A lysine on a loop of the bacterial RQC P-site tRNA stabilizing factor marked the site studied here, lying among arginines and beside a patch of hydrophobic side chains.

The target sequence was: MRLDKFLKTSRVIKRRTLAKEVCDRGQVEVNGRIAKAGTVVKPGDVLLVRFGSKTLKVEILSVRENVPAKLAAEMYRLIEETT

The starting binder, a nanobody, was: AVQLQASGGGFVQPGGSLRLSCAASGFTNKIYTSGWFRQAPGKEREFVSAIRSGSGTTYYADSVKGRFTISRDNSKNTVYLQMNSLRAEDTATYYCARDPSWLPGDPSAEDEYDVWGQGTQVTVSS

Here is the predicted structure of the unmutated complex.
Amino acid sequence: MRLDKFLKTSRVIKRRTLAKEVCDRGQVEVNGRIAKAGTVVKPGDVLLVRFGSKTLKVEILSVRENVPAKLAAEMYRLIEETT
Amino acid sequence: AVQLQASGGGFVQPGGSLRLSCAASGFTNKIYTSGWFRQAPGKEREFVSAIRSGSGTTYYADSVKGRFTISRDNSKNTVYLQMNSLRAEDTATYYCARDPSWLPGDPSAEDEYDVWGQGTQVTVSS
């Protein structure tokens, strides 16, 4: 699954256009490396997302299309969050 | 599955107070936005209040500012709406909703919320 699609599908980032912009600005790492919006992600990958002073670190548990919002949090495990 | 249960509605005289509760079950996210909306008979559903779980930032419709206070209890996974100085125009079915996004949209827009509870009736009458 593309990184930008995962961020939107998991509801980490509400809008896909913002997910793509955050990736394009180098604000997302996959397994410790800066990734592009089109980077393919899979279960077991660790994401670090930065936005302003906020950061989020998650492990991907599932990559599925068309996940309802009420199940979106099951796509990942929260490792760390700062505000 | 995530379920939201709104409660605490009832009958109250003008100038009275009620506290609404929105209890979440099956919700694993620590990061969310909770919103309250209301709908009077024959009217469109309107925004009342919202709170961001992370920052604690609160939002209010102009019609309720200074009278309503939104808060949350982390230990109970419950969001509250304290309604003071109630008026007849506050009579409505009140709905709570959640958006689990870490980077969310406009907290006052109902289409930004994907998870909705059943309503609780608030009636303000002399």

Residues were numbered sequentially along each chain, not by an antibody scheme. All structures and binding effects were predicted by computation, and none was measured.

The first step combined N29Y, S101D, P104D and G105Y. Binder Ser101 had hydrogen-bonded to the backbone of target Arg11 and rested against Lys14; the other three only grazed the target. When these mutations entered the parent sequence, predicted binding declined sharply. No reliable pose emerged, and no single mutation could be blamed.

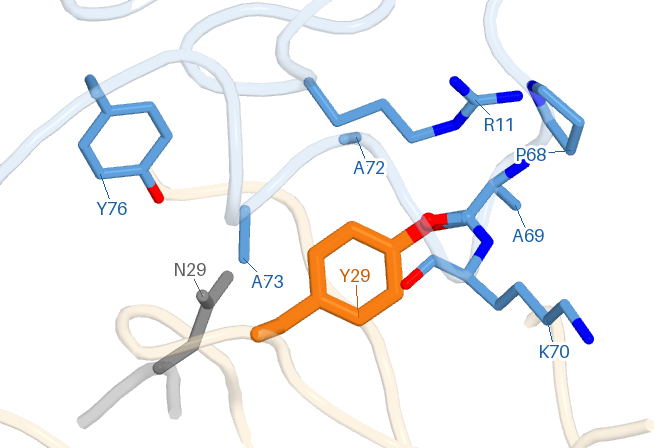
N29Y is shown near target Ala73 and Tyr76, with the old side chain gray, the new one orange and target residues blue. Here and below, any dashes link polar atoms that lie close in one sampled model; the text goes by what most predictions agree on, which may be fewer bonds.

Next came T28I, G54H, P104Q and E112R. Of the residues replaced, only Glu112 had a firm contact, a backbone hydrogen bond to target Lys14. Relative to the parent sequence, computed binding deteriorated greatly. The pose was uncertain, but an arginine may have been repelled by this basic loop.

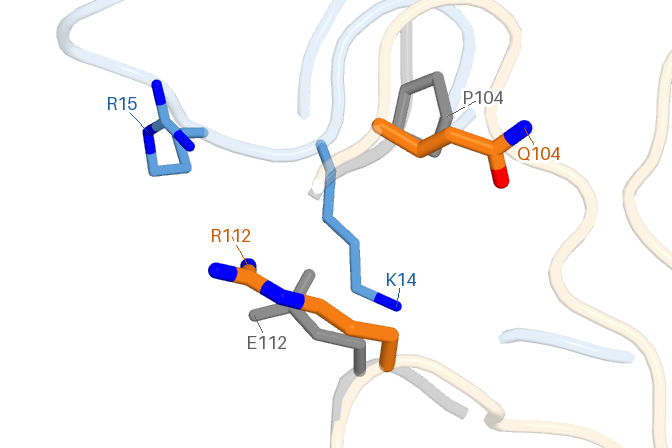
E112R and P104Q are shown with target Lys14 and Arg15.

E112Q and D114E altered two CDR3 acids: Glu112, bonded to target Lys14, and Asp114, which formed salt bridges with target Arg11 and Lys14 and touched Ala69. With both in place, modelled binding was about the same, and the parent sequence was kept. Their contacts all persisted, presumably because position 112 bonded through its backbone and position 114 stayed acidic.

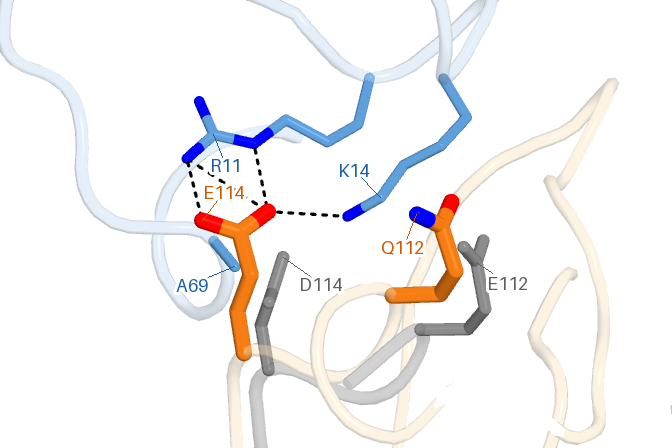
D114E and E112Q are shown with target Arg11, Lys14 and Ala69.

N29L, D99L, S101T and W102M followed. Binder Asp99 had formed a salt bridge with target Lys14, while Trp102 lay against target Val12, Val49, Phe51, Lys54, Thr55 and Leu56. When the set was introduced, predicted binding fell steeply. No dependable pose remained, plausibly reflecting loss of the charge pair, the broad indole ring or both.

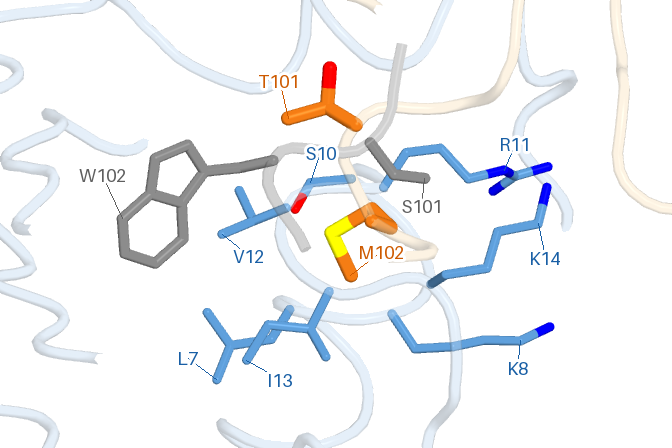
W102M and S101T are superimposed on the parent pose near target Arg11, Val12 and Lys14.

P100Q and L103E made two nonpolar CDR3 residues polar. Pro100 had touched target Arg11 and Ala69, and Leu103 had nestled against target Ile13, Leu18 and Phe51. Compared with the parent sequence, computed binding worsened. The geometry was unresolved, although a carboxylate would probably suit that hydrophobic patch poorly.

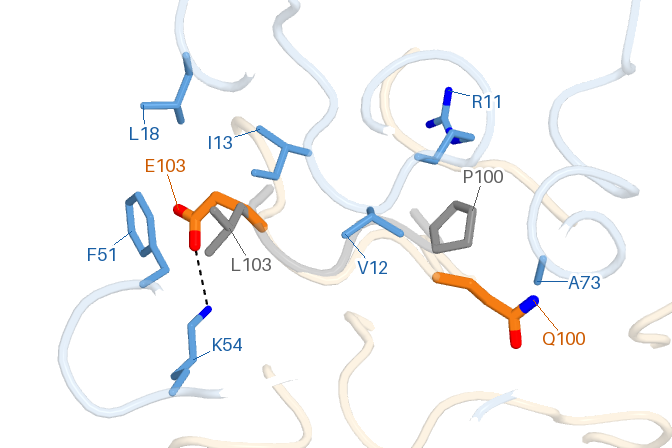
L103E and P100Q are shown with target Arg11, Ile13, Leu18 and Phe51.

L103W and P104Y placed aromatic rings at that same leucine and at the proline that brushed target Lys14. With them, modelled binding was weaker than for the parent sequence. The binder could not be placed with confidence; tryptophan may have been too bulky for the leucine's niche.

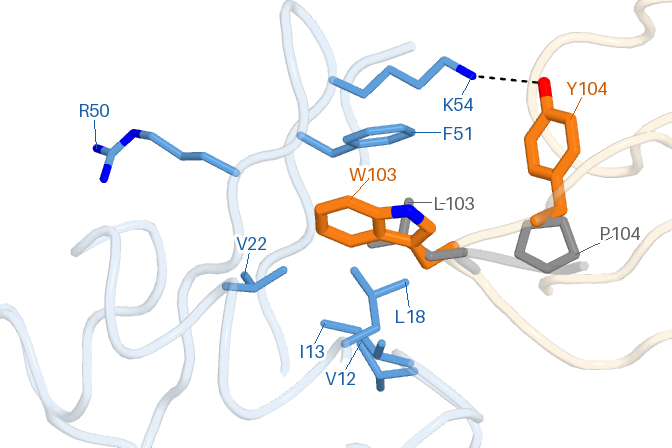
L103W and P104Y are shown with target Ile13, Leu18, Val22 and Phe51.

L103V and G105L instead shortened the leucine on the hydrophobic patch and enlarged a glycine that scarcely reached target Lys14. When they were introduced, predicted binding declined. No clear pose was found. Valine may have lacked reach, or the binder loop may have needed glycine's flexibility.

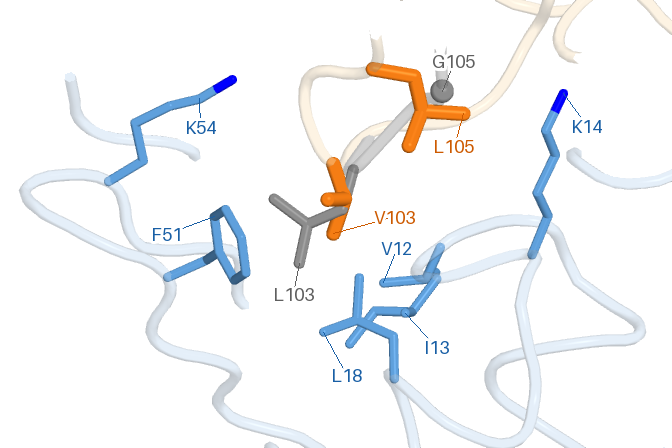
L103V and G105L are shown with target Ile13, Lys14, Leu18 and Phe51.

S101E alone replaced the serine lying against target Arg11 and Lys14. Relative to the parent sequence, computed binding deteriorated severely. The pose became uncertain despite the complementary charge, suggesting too little room for a long side chain.

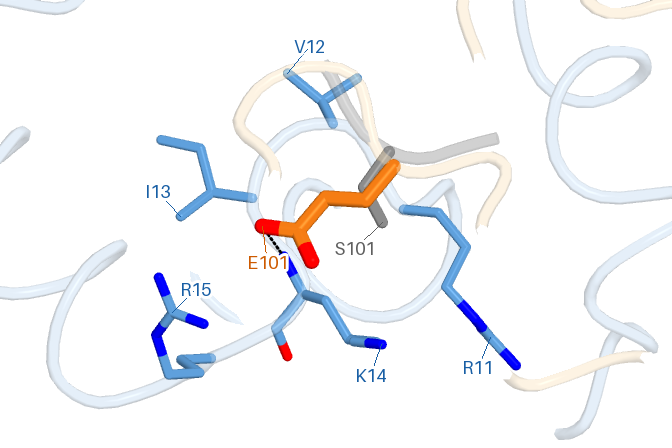
S101E is shown with the target loop from Arg11 to Arg15.

D99G removed the side chain paired with target Lys14. With glycine in place, modelled binding was far weaker than for the parent sequence. No trustworthy pose resulted, probably because the salt bridge was gone, though a looser CDR3 could have contributed.

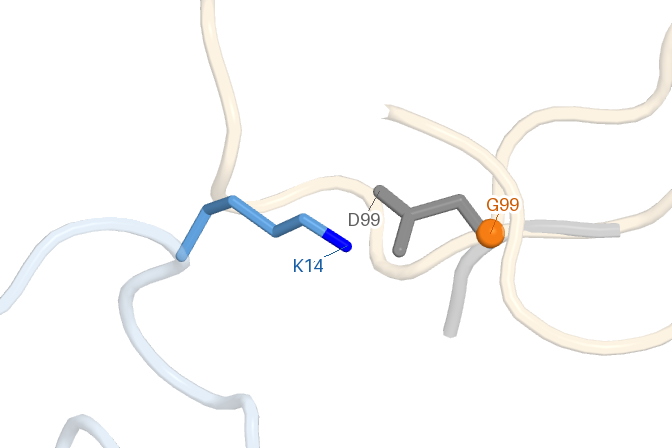
D99G is superimposed on the parent pose beside target Lys14.

G54S changed a CDR2 glycine that had no lasting target contact. When it was introduced, predicted binding improved, and the variant became the parent sequence. The new serine hydrogen-bonded to target Glu81, apparently adding an anchor outside CDR3.

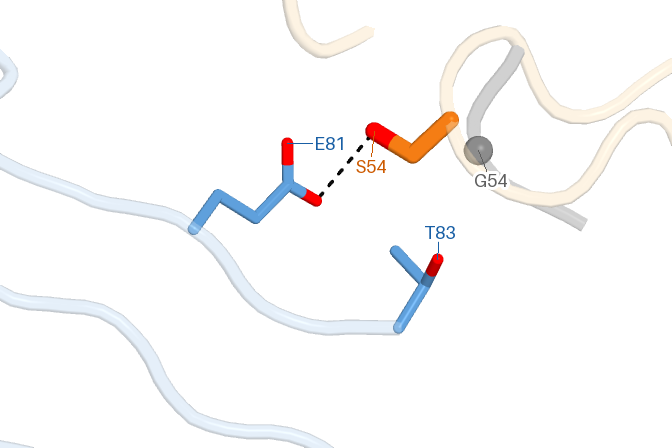
G54S is shown with target Glu81 and Thr83.

The next step combined D99R, P100A, P104M and D114R, replacing two prolines and both aspartates that paired with target Lys14. Against the new parent sequence, computed binding deteriorated greatly. There was no reliable pose to inspect, but repulsion between the new arginines and the basic loop was a likely cause.

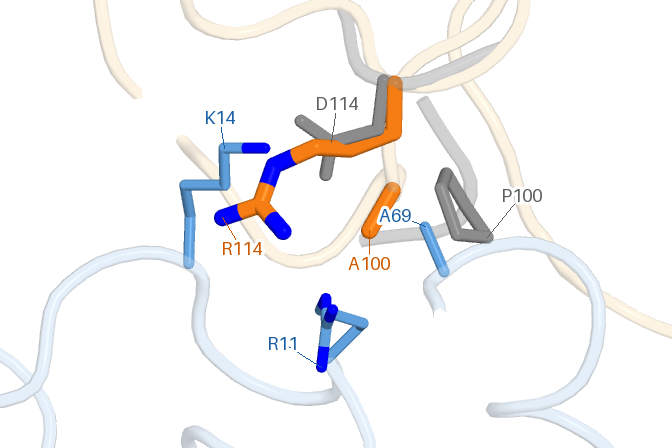
D114R and P100A are superimposed on the parent pose near target Arg11, Lys14 and Ala69.

K30N in CDR1 and D111S in CDR3 removed two charged residues, neither in steady contact with the target. With both in place, modelled binding was much stronger, and both were carried forward. Neither new residue made steady contact, while binder Asn29 shifted its packing from target Ala73 to Leu78. These contacts did not explain so large a gain.

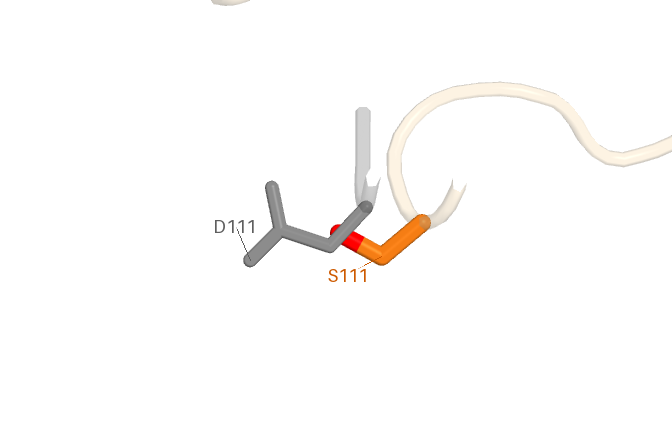
D111S is shown, with no target residue near enough to draw.

P100L, P104Y, A109S and E112D were then applied together. Pro100 had rested on target Arg11, Pro104 and Glu112 had respectively grazed and hydrogen-bonded to target Lys14, and Ala109 had no stable contact. When the four were introduced, predicted binding improved, and they joined the parent sequence.

Tyr104 now covered target Ile13, Leu18, Val22 and Phe51, Asp112 added a salt bridge to target Arg15, and Leu100 stayed on target Arg11. Elsewhere, binder Phe27 and Ile31 gained packing, Asn29 and Asp99 lost some, and the Ser101 side chain lost its hydrogen bond. The tyrosine and the salt bridge were plausible contributors, though neither was isolated. The earlier decline with P104Y may therefore have come from its partner, L103W.

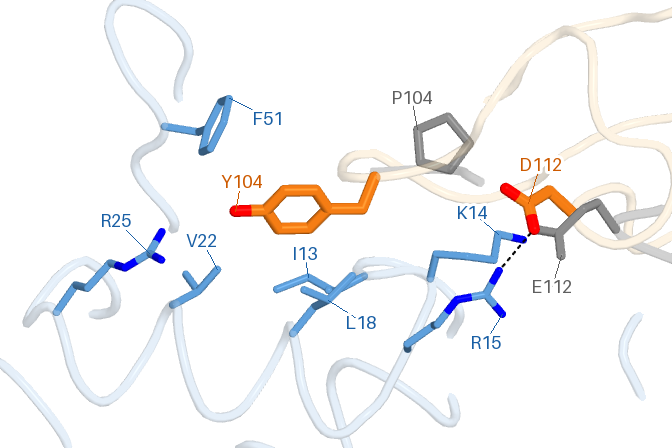
P104Y and E112D are shown with target Ile13, Lys14, Arg15, Leu18, Val22 and Phe51.

D114N neutralized the aspartate bridging target Arg11 and Lys14. Relative to the parent sequence, computed binding deteriorated sharply. Asn114 touched target Ala69 but formed neither salt bridge, and binder Val2, Asn29 and Leu100 also lost contacts. Since glutamate had been tolerated here, charge seemed to matter more than shape.

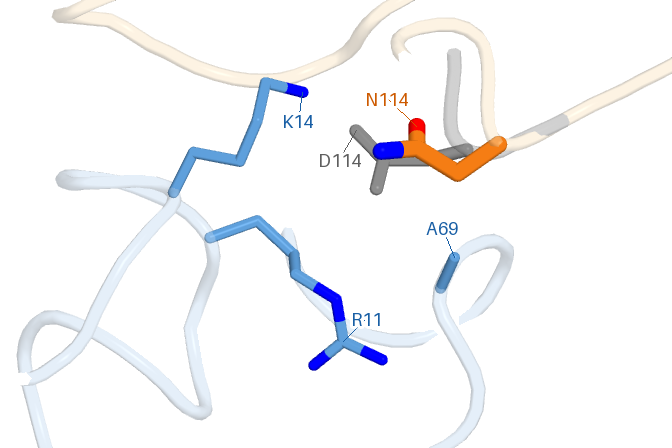
D114N is shown with target Arg11, Lys14 and Ala69.

S101A removed the hydroxyl from a serine that now lay against target Lys14 and shared a main-chain hydrogen bond with Arg11. With alanine in place, modelled binding was about the same, and the parent sequence was retained. Both contacts survived, suggesting that small size counted for more than the hydroxyl.

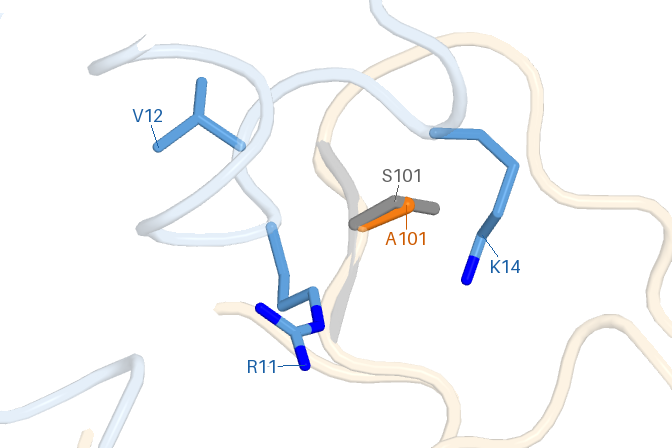
S101A is shown with target Arg11, Val12 and Lys14.

S101R and W102R replaced that serine and the tryptophan, which lay across the target's hydrophobic patch and by now also hydrogen-bonded to its Glu81. When they were introduced, predicted binding declined steeply. The pose was unresolved; the arginines probably sacrificed aromatic packing while crowding positive charge against the basic loop.

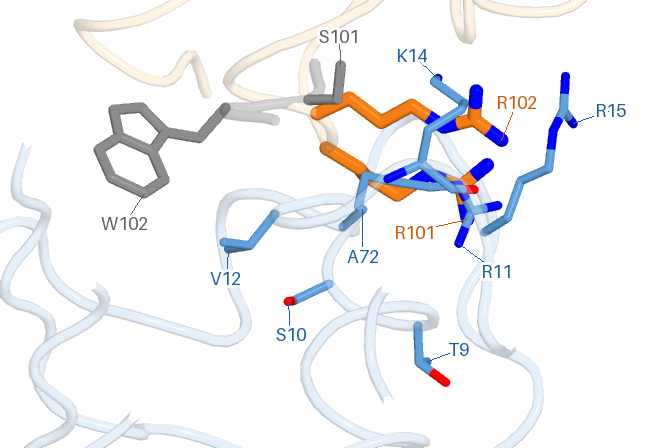
W102R and S101R are superimposed on the parent pose near target Arg11, Val12, Lys14 and Arg15.

N30K restored the original lysine where asparagine lightly brushed target Leu78 and Glu81. Compared with the parent sequence, computed binding deteriorated greatly. Lys30 made no steady contact, and binder Ala1 lost its hold on target Lys70, Leu71 and Glu74, although CDR3 regained some contacts. This reversal suggested that K30N had contributed to the earlier gain, perhaps indirectly through charge or CDR1 conformation.

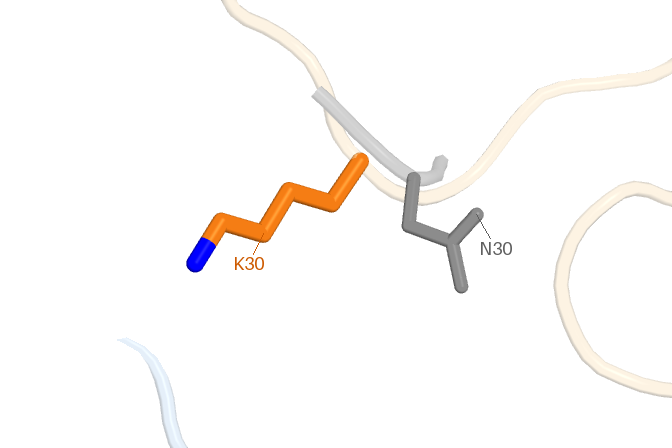
N30K is shown with the parent binder laid onto the new pose and no target residue near enough to draw.

The best design overall carried K30N, G54S, P100L, P104Y, A109S, D111S and E112D, and was predicted to bind far better than the starting nanobody, with a confidently modelled interface.

Its sequence was: AVQLQASGGGFVQPGGSLRLSCAASGFTNNIYTSGWFRQAPGKEREFVSAIRSSSGTTYYADSVKGRFTISRDNSKNTVYLQMNSLRAEDTATYYCARDLSWLYGDPSSESDYDVWGQGTQVTVSS

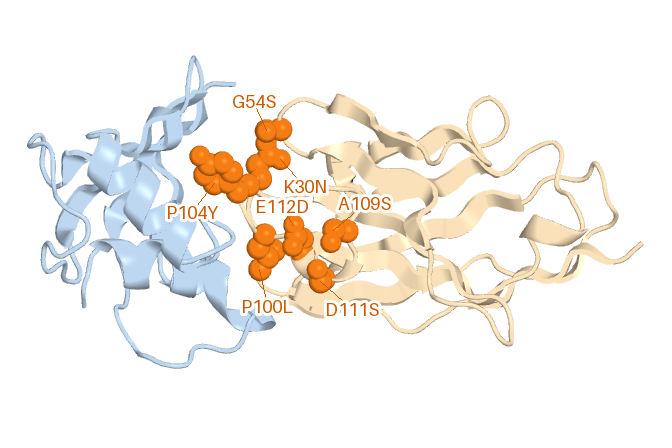
The final complex is shown with the target pale blue, the binder pale orange and the mutated side chains as orange spheres.

Overall, the predictions favored a CDR3 that met the target's basic loop with acids and its hydrophobic patch with large, mostly nonpolar side chains. Carboxylates at binder positions 99 and 114, both engaging target Lys14 and the latter also Arg11, had the clearest support, along with serine or alanine at 101. Binder Trp102, Leu103 and Tyr104 around target Phe51, and Asp112 beside target Arg15, were also favored, though only on the evidence of combined mutations. Outside CDR3, the models preferred a serine at 54 to reach target Glu81, and asparagine over lysine at 30. They argued against neutralizing 99 or 114 or placing a long side chain at 101, and disfavored every combination that replaced Trp102 or Leu103 or brought arginine toward the basic loop.